Side-chain changes in a minibinder against a SnoaL-like protein

The target was a SnoaL-like protein from Planococcaceae, and the sequence used may represent just one domain of it. The site lay mainly along a helical stretch near the N-terminus, where small and aliphatic side chains sat among acidic ones. Another helical segment and nearby loops completed it.

Target sequence: MNADQLLATADVESVDSALKEYGDNASILVHPEMLNRMMEHFPDIFTKQGETIHYRSTHAISVHNGKDGAIEVLEVG

Starting minibinder, 78 residues: SPRATRQQEAALEAVEVILRELGQPSIRPTLEVEGNTRVFTLRDEDGAPLSASDPDIRDVIAEIKRVFRGRNIRIRVQ

In silico complex, binder last:
């Protein structure tokens, strides 16, 4: 497994872990470079619907600008 | 936190893969987090001094920077 794939795999695992903690109503904010890497290596778990990207068909991912390597999960209340 | 620990382990593993692929399996990386910055320190396993001006070390540094593009990192060569 190359270095890019290792990081993409860890990023997917982190998102899945965060979603398990926050449940079905969470929304995900990811850094653009993190998202691009995840989509490059795991294209089957992302679905583009217009300008929105859905993660595993159930969660919207919002691109979050200007911060390095962060995953933020927002509870949608 | 479990997520932070997993991310740090993956980051270190990625640097280890880079070192192996670029022909430097004797160089050992360590990772420390200082604020928002991941600090990688590269050391020879036998303690021989490493030089950032060495072309082989420059190639390693460049590949680490490419892989971690967009993230706050610092690379120390010792």
């Amino acid at each position: 497994m190359n270095a890019d794939q290792l990081l993409a795999t860890a990023d997917v695992e982190s998102v899945d872990s965060a979603l398990k903690e926050y449940g079905d109503n969470a929304s995900i904010l990811v850094h653009p470079e993190m998202l691009n890497r995840m989509m490059e290596h795991f294209p089957d778990i992302f679905t583009k619907q217009g300008e929105t990207i859905h993660y595993r068909s159930t969660h919207a991912i919002s691109v979050h600008n200007g911060k390095d390597g962060a995953i933020e999960v927002l509870e949608v209340g | 936190s479990p997520r932070a620990t997993r991310q740090q382990e993956a980051a270190l593993e990625a640097v280890e893969v880079i070192l192996r692929e670029l022909g430097q399996p004797s160089i050992r990386p360590t990772l420390e987090v200082e604020g928002n910055t991941r600090v990688f320190t590269l050391r020879d396993e036998d303690g021989a001094p490493l030089s950032a001006s060495d072309p082989d070390i420059r190639d390693v540094i460049a590949e680490i920077k490419r892989v971690f593009r967009g993230r706050n990192i610092r690379i120390r060569v010792q």

All structures and binding changes described here were predicted by computation, not observed in experiments.

Target residues are always labelled as such below, and all others belong to the binder. At the start, Ala14, Val17 and Ile18 in helix 1 and Val67 and Phe68 in helix 2 covered target Ala3, Leu6 and Leu7, while several arginines paired with the surrounding carboxylates. Each trial mutated the best design so far, called the reference, and was compared with it.

1. Glu13 to Leu and Ala14 to Glu in helix 1, with Gly70 to Tyr and Arg71 to Thr in the loop after helix 2, ranked far worse. The variant could not be placed reliably, so only the old contacts offered clues. Ala14 had rested against target Ala3 and Leu7, probably a poor setting for a charge, and threonine could not reproduce the salt bridge from Arg71 to target Asp11.

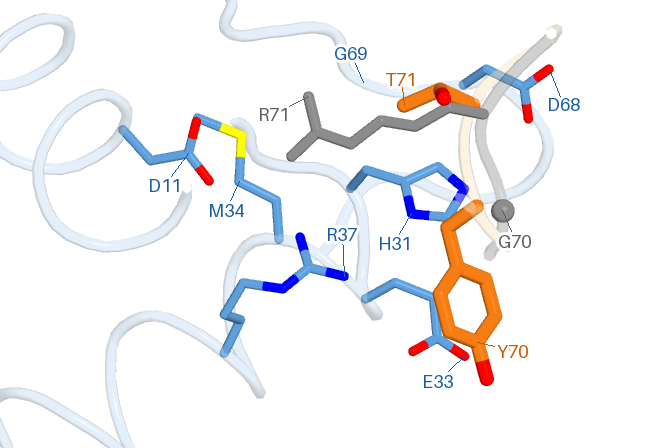
Gly70 to Tyr and Arg71 to Thr, overlaid on the reference pose near target Asp11, Glu33 and Arg37, with old side chains gray, new ones orange and target residues blue. Each close-up shows one of several predicted models, with close polar atoms joined by dashes; the description keeps to bonds found in a majority of the models.

2. Ala4 to Ile, Gln7 to Ala and Arg20 to Ala in helix 1, with Asp44 to Ser in strand 2, gave a predicted loss. Of these, only Gln7 had steadily engaged the target, hydrogen bonding to target Asp11, Ser14 and the backbone of target Ala10. A methyl side chain could make none of those bonds, which was the likeliest cause.

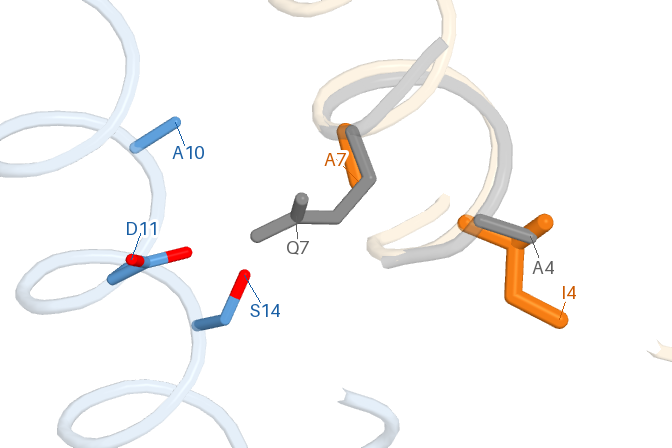
Gln7 to Ala and Ala4 to Ile, with target Ala10, Asp11 and Ser14.

3. Arg3 to Ala and Ala10 to Leu, both in helix 1, were favored by the calculation. Position 3 gave up a salt bridge to target Glu21 and most of its packing. At position 10, where alanine had only grazed the surface, leucine lay against target Thr9 and Ala10, and nearby Arg6 and Gln7 gained packing against target Glu13. Better filling of this gap may have outweighed the lost ion pair, though neither mutation was tested alone. Both were carried forward.

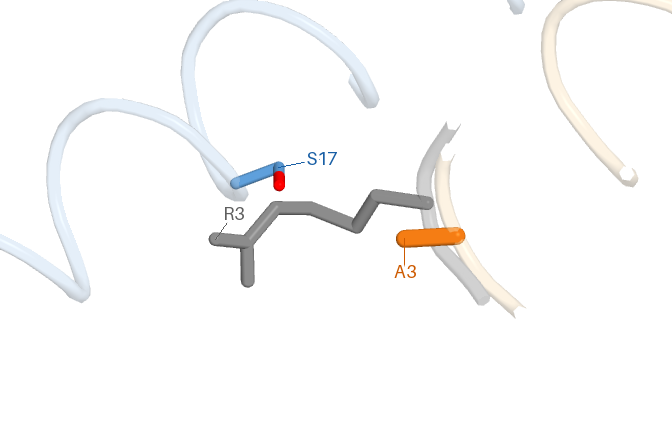
Arg3 to Ala beside target Ser17, with the old binder overlaid on the new pose.

4. Arg6 to Tyr, Leu10 to Tyr and Ala14 to Ser in helix 1, with Arg66 to His in helix 2, brought a large predicted loss. No trustworthy complex emerged. The arginines had formed salt bridges with target Glu13 and Asp4, respectively. Losing their charges may have hurt, as may a bulky ring at position 10 or a hydroxyl beside target Ala3 and Leu6.

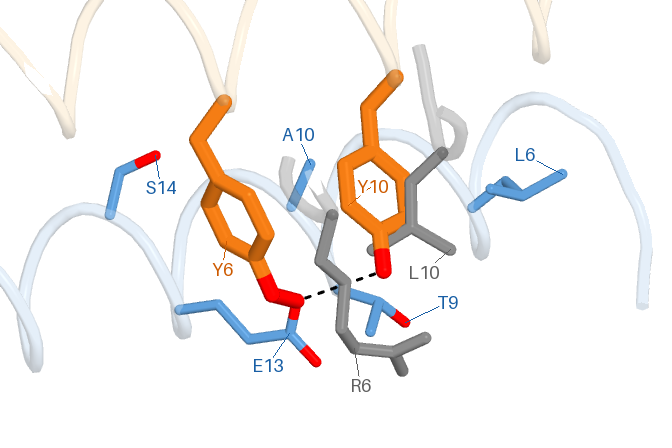
Leu10 to Tyr and Arg6 to Tyr, with target Thr9, Ala10 and Glu13.

5. Arg38 to Leu, Val39 to Ile, Phe40 to Ala and Arg43 to Tyr, all in strand 2, ranked better. None of these positions had a lasting contact with the target before or after. Elsewhere, Gly70 gained a backbone-to-backbone hydrogen bond with target Gly69. The strand may have influenced how the loop sat, but direct contacts did not explain the predicted gain. All four mutations entered the reference.

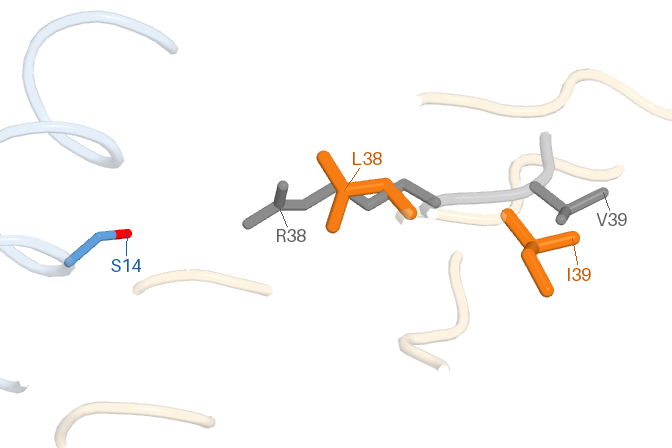
Arg38 to Leu and Val39 to Ile, with target Ser14.

6. Leu10 to Ala and Glu13 to Ala in helix 1, Val67 to Ala in helix 2 and Asn72 to Pro in the following loop were disfavored. The alanines in helix 1 only brushed the target, and Ala67 lost valine's packing against target Ala3, Asp4 and Leu7. Proline still touched target Asp68 but made no hydrogen bond to its backbone. The interface had probably been thinned in several places at once.

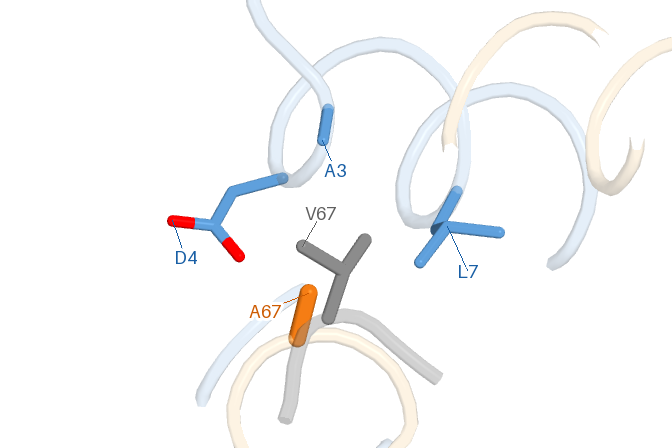
Val67 to Ala, with target Ala3, Asp4 and Leu7.

7. Arg6 to Asn, Leu10 to Met and Val17 to His in helix 1, with Gly70 to Leu in the loop, ranked far worse. Asn6 hydrogen bonded to target Glu13, and Met10 kept leucine's partners. His17 met target Asn2 instead of target Ala3. Leu70 reached target His31, Glu33 and Met34, but the backbone bond to target Gly69 disappeared. The new contacts apparently did not make up for those they displaced.

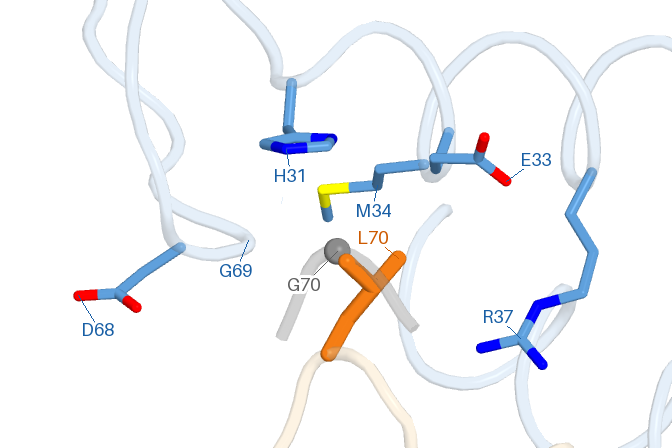
Gly70 to Leu, with target His31, Glu33, Met34 and Gly69.

8. Glu13 to His and Val67 to Ile in the helices, with Asn36 to Trp and Arg69 to Tyr in loops, were strongly disfavored. His13 still lay against target Leu6, and Trp36 gained contact with target Ile71. However, Tyr69 lacked arginine's salt bridges to target Asp4 and Glu33, Ile67 retained only target Ala3, and Arg66 lost its bridge to target Asp4. Poorer charge pairing and a poorer fit at position 67 were both plausible causes.

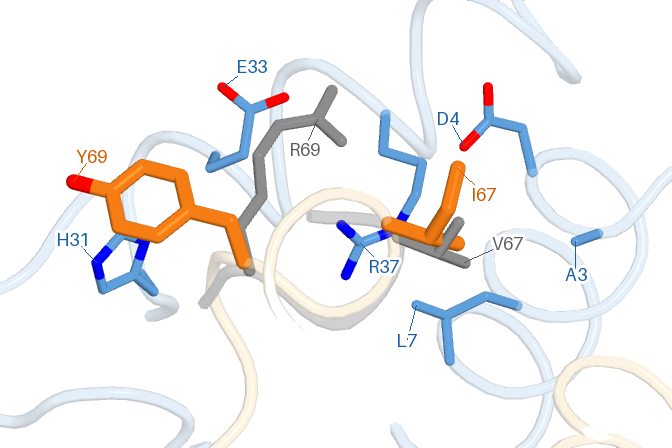
Arg69 to Tyr and Val67 to Ile, with target Ala3, Asp4, Leu7 and Glu33.

9. Phe68 to Ile and Arg69 to His, where helix 2 met the loop, produced a large predicted loss. The calculation found no dependable binding arrangement. Phe68 had leaned on target Leu7, which a shorter, branched side chain might not reach. Histidine, being mostly neutral, was also unlikely to replace arginine between target Asp4 and Glu33.

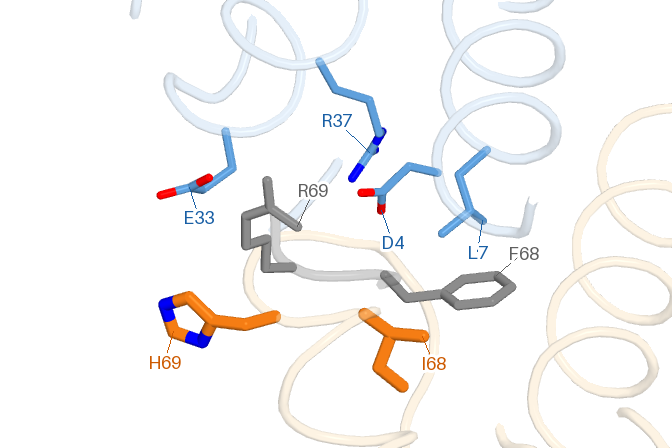
Arg69 to His and Phe68 to Ile, with target Asp4, Leu7, Glu33 and Arg37.

10. Ala14 to Gly, Val67 to Thr and Phe68 to Tyr in the helices, with Asn72 to Lys in the loop, ranked worse. Gly14 scarcely reached target Ala3 and Leu6. Thr67 lost contact with target Leu7 and its backbone bond to target Arg37, although Tyr68 preserved the ring's packing. Lys72 lost the hydrogen bond to target Asp68. Removing a methyl and adding hydroxyls probably made a poorer match for the nonpolar patch.

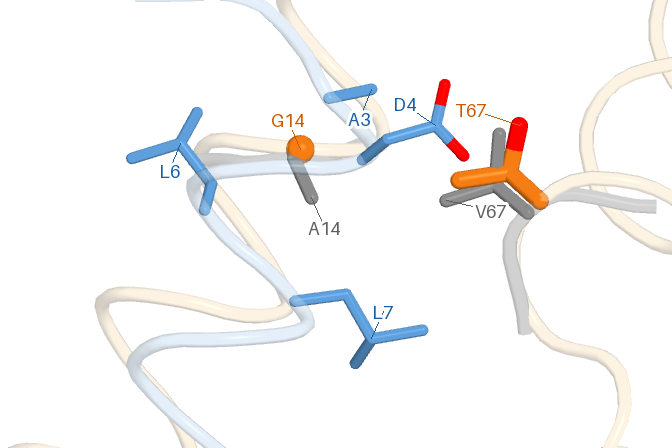
Val67 to Thr and Ala14 to Gly, with target Ala3, Asp4, Leu6 and Leu7.

11. Arg66 to Asn in helix 2 and Arg69 to His in the loop led to a predicted loss. Their salt bridges to target Asp4 and Glu33 vanished, although His69 kept its packing against target Glu33 and its backbone bond to target Arg37. Neighboring Val67 also lost contact with target Asp4 and Leu7, suggesting that the ion pairs helped seat this end of the helix. His69 had been present in trial 9 too, so the larger loss there hinted at a role for Phe68.

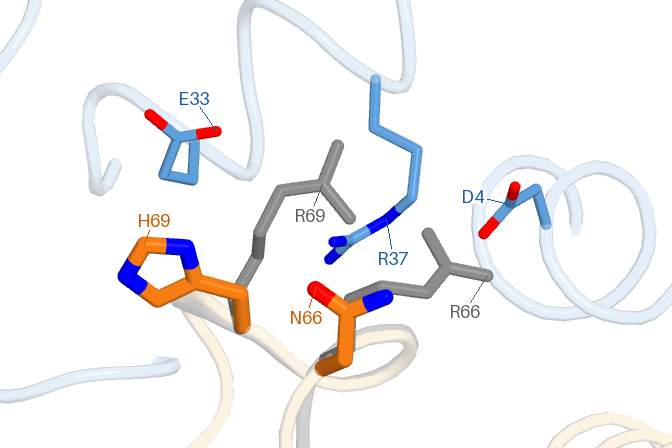
Arg69 to His and Arg66 to Asn, with target Asp4, Glu33 and Arg37.

12. Val17 to Leu and Val67 to Ser, one in each helix, ranked far worse. Leu17 touched target Asn2 in place of target Ala3. Ser67 kept the backbone bond to target Arg37 but none of valine's packing. Both valines had covered target Ala3, and it seemed that a longer side chain paired with a small polar one could not enclose it as well.

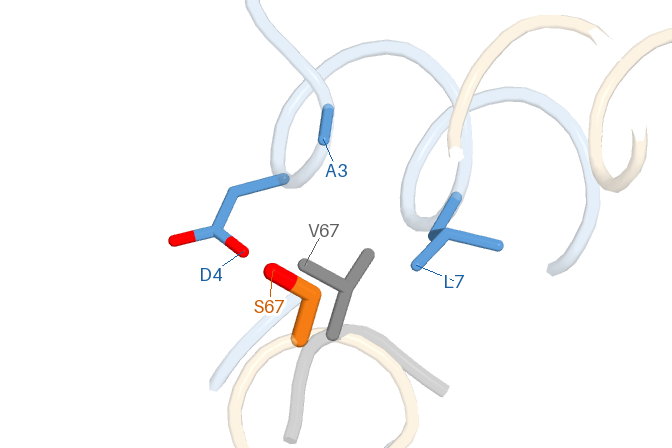
Val67 to Ser, with target Ala3, Asp4 and Leu7.

13. Ala14 to Asn, Ile18 to Leu and Arg66 to Gln in the helices, with Gly70 to Ser in the loop, were heavily disfavored by the calculation. The binder's placement was too uncertain to read new contacts. Ala14 and Ile18 had both adjoined target Ala3, where added polarity or a changed shape may have fitted badly. Glutamine also lacked the charge to pair with target Asp4, and serine may have restricted the loop.

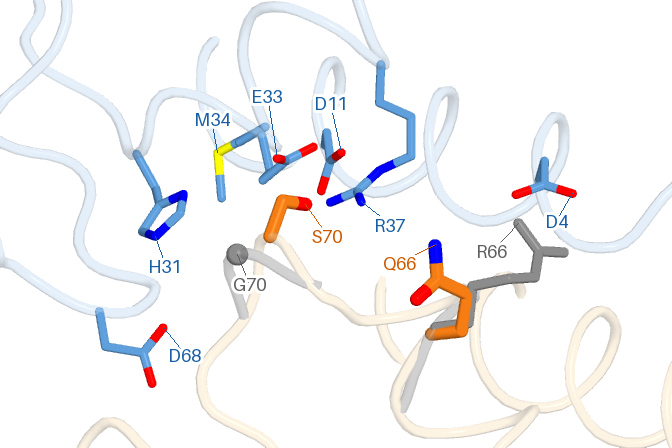
Gly70 to Ser and Arg66 to Gln, overlaid on the reference pose near target Asp4, Glu33 and Arg37.

14. Leu19 to Ile and Arg20 to Glu in helix 1 left the ranking essentially unchanged. Neither position engaged the target steadily in either design, which probably explained why even a charge reversal was tolerated. The mutations were not kept.

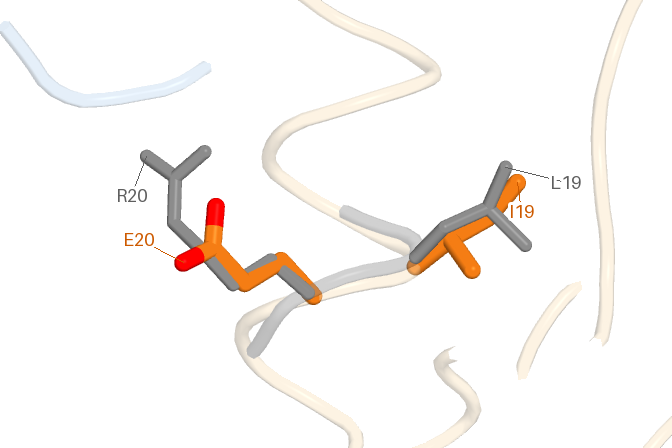
Leu19 to Ile and Arg20 to Glu, with no target residue near enough to draw.

15. Ala3 to Arg, Arg6 to Phe and Leu10 to Ala in helix 1, with Gln78 to Val at the C-terminus, gave a predicted loss. The binder shifted, and the restored Arg3 formed a salt bridge with target Glu72. Phe6 lost arginine's contact with target Glu13, Ala10 made only glancing contacts, and position 78 remained uninvolved. The new ion pair apparently did not offset the reduced packing along the helix.

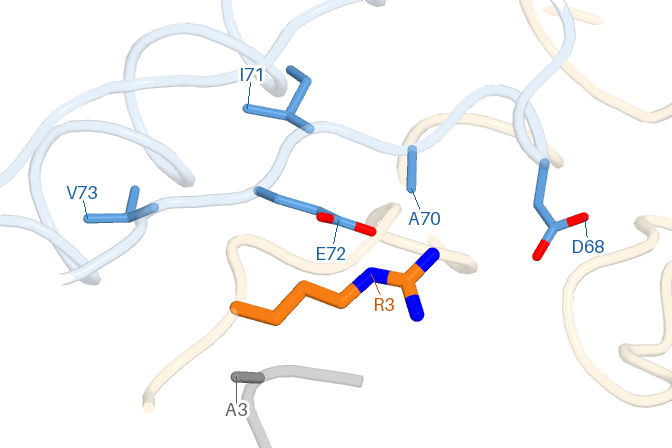
Ala3 to Arg near target Ile71, Glu72 and Val73, with the old binder overlaid on the new pose.

16. Gln7 to Arg in helix 1 and Gly70 to Asn in the loop ranked worse. Arg7 kept a hydrogen bond to target Ser14 but no longer lay against target Glu13. Asn70 bonded to target Asp11 and Arg37 instead of target Gly69, while Arg69 lost its packing against target Glu33 and its backbone bond to target Arg37. Glycine allows backbone angles that most residues resist, so replacing it may have rearranged the loop.

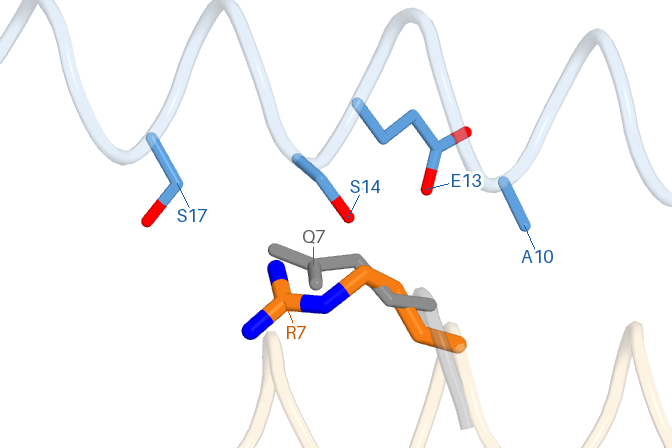
Gln7 to Arg, with target Ala10, Glu13, Ser14 and Ser17.

17. Val17 to Trp in helix 1 and Gly70 to Gln in the loop caused a large predicted loss. No reliable model of the complex resulted. An indole ring was probably too large for valine's place beside target Ala3, and glutamine may have disturbed the loop's approach to target Gly69. The two effects could not be separated.

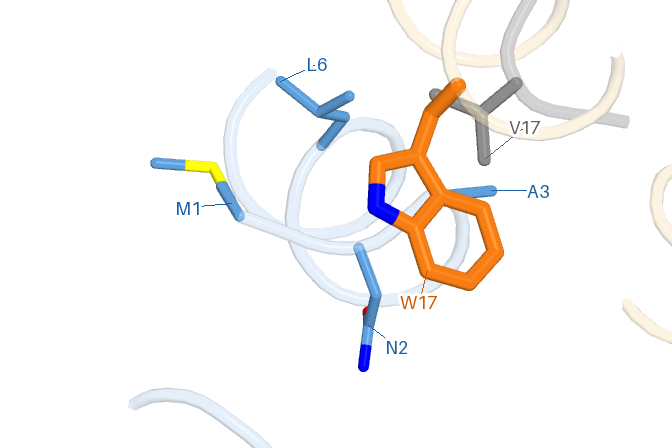
Val17 to Trp, with target Met1, Asn2, Ala3 and Leu6.

18. Leu10 to Arg and Glu13 to Leu in helix 1, with Arg71 to Met and Asn72 to Ser in the loop, were disfavored. Arg10 preserved leucine's packing and added a salt bridge to target Glu13, but Leu13 only skimmed target Leu6. Met71 lost the salt bridge to target Asp11, the hydrogen bonds to target Ala10 and Ser14, and the packing against target Met34. Ser72 lost the bond to target Asp68. The loop's polar network probably mattered more than the added ion pair.

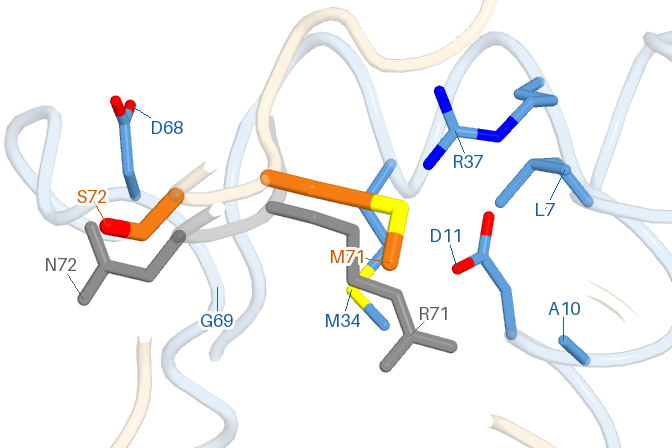
Arg71 to Met and Asn72 to Ser, with target Ala10, Asp11, Met34 and Asp68.

The best design overall was the one from trial 5, which ranked far better than the start and had a confidently predicted interface. It carried Arg3 to Ala, Ala10 to Leu, Arg38 to Leu, Val39 to Ile, Phe40 to Ala and Arg43 to Tyr.

Final sequence: SPAATRQQELALEAVEVILRELGQPSIRPTLEVEGNTLIATLYDEDGAPLSASDPDIRDVIAEIKRVFRGRNIRIRVQ

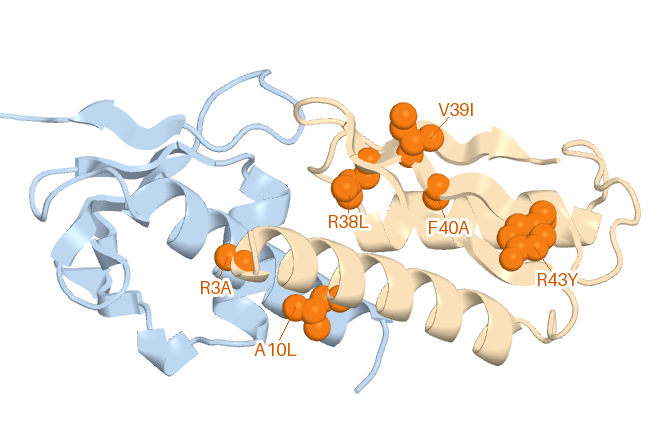
The whole final complex, with the target pale blue, the binder pale orange and side chains that differ from the start as orange spheres.

Because mutations always came in groups, the preferences of single positions remained inferences. The predictions favored closely fitted nonpolar side chains over target Ala3, Leu6 and Leu7: a small Ala14, branched Val17, Ile18 and Val67, and an aromatic Phe68. Elsewhere on helix 1, they favored a side chain at position 10 long enough to reach target Thr9 and Ala10, as leucine did, and a hydrogen-bonding Gln7 opposite target Ser14.

Around this patch, the predictions favored arginines at positions 66, 69 and 71 to meet target Asp4, Glu33 and Asp11, with Gly70 and Asn72 bonding to the backbone of target Gly69 and Asp68. They disfavored designs that removed those charges, placed a side chain at position 70, or changed the size or polarity of the residues around target Ala3 and Leu7, even when new contacts formed elsewhere.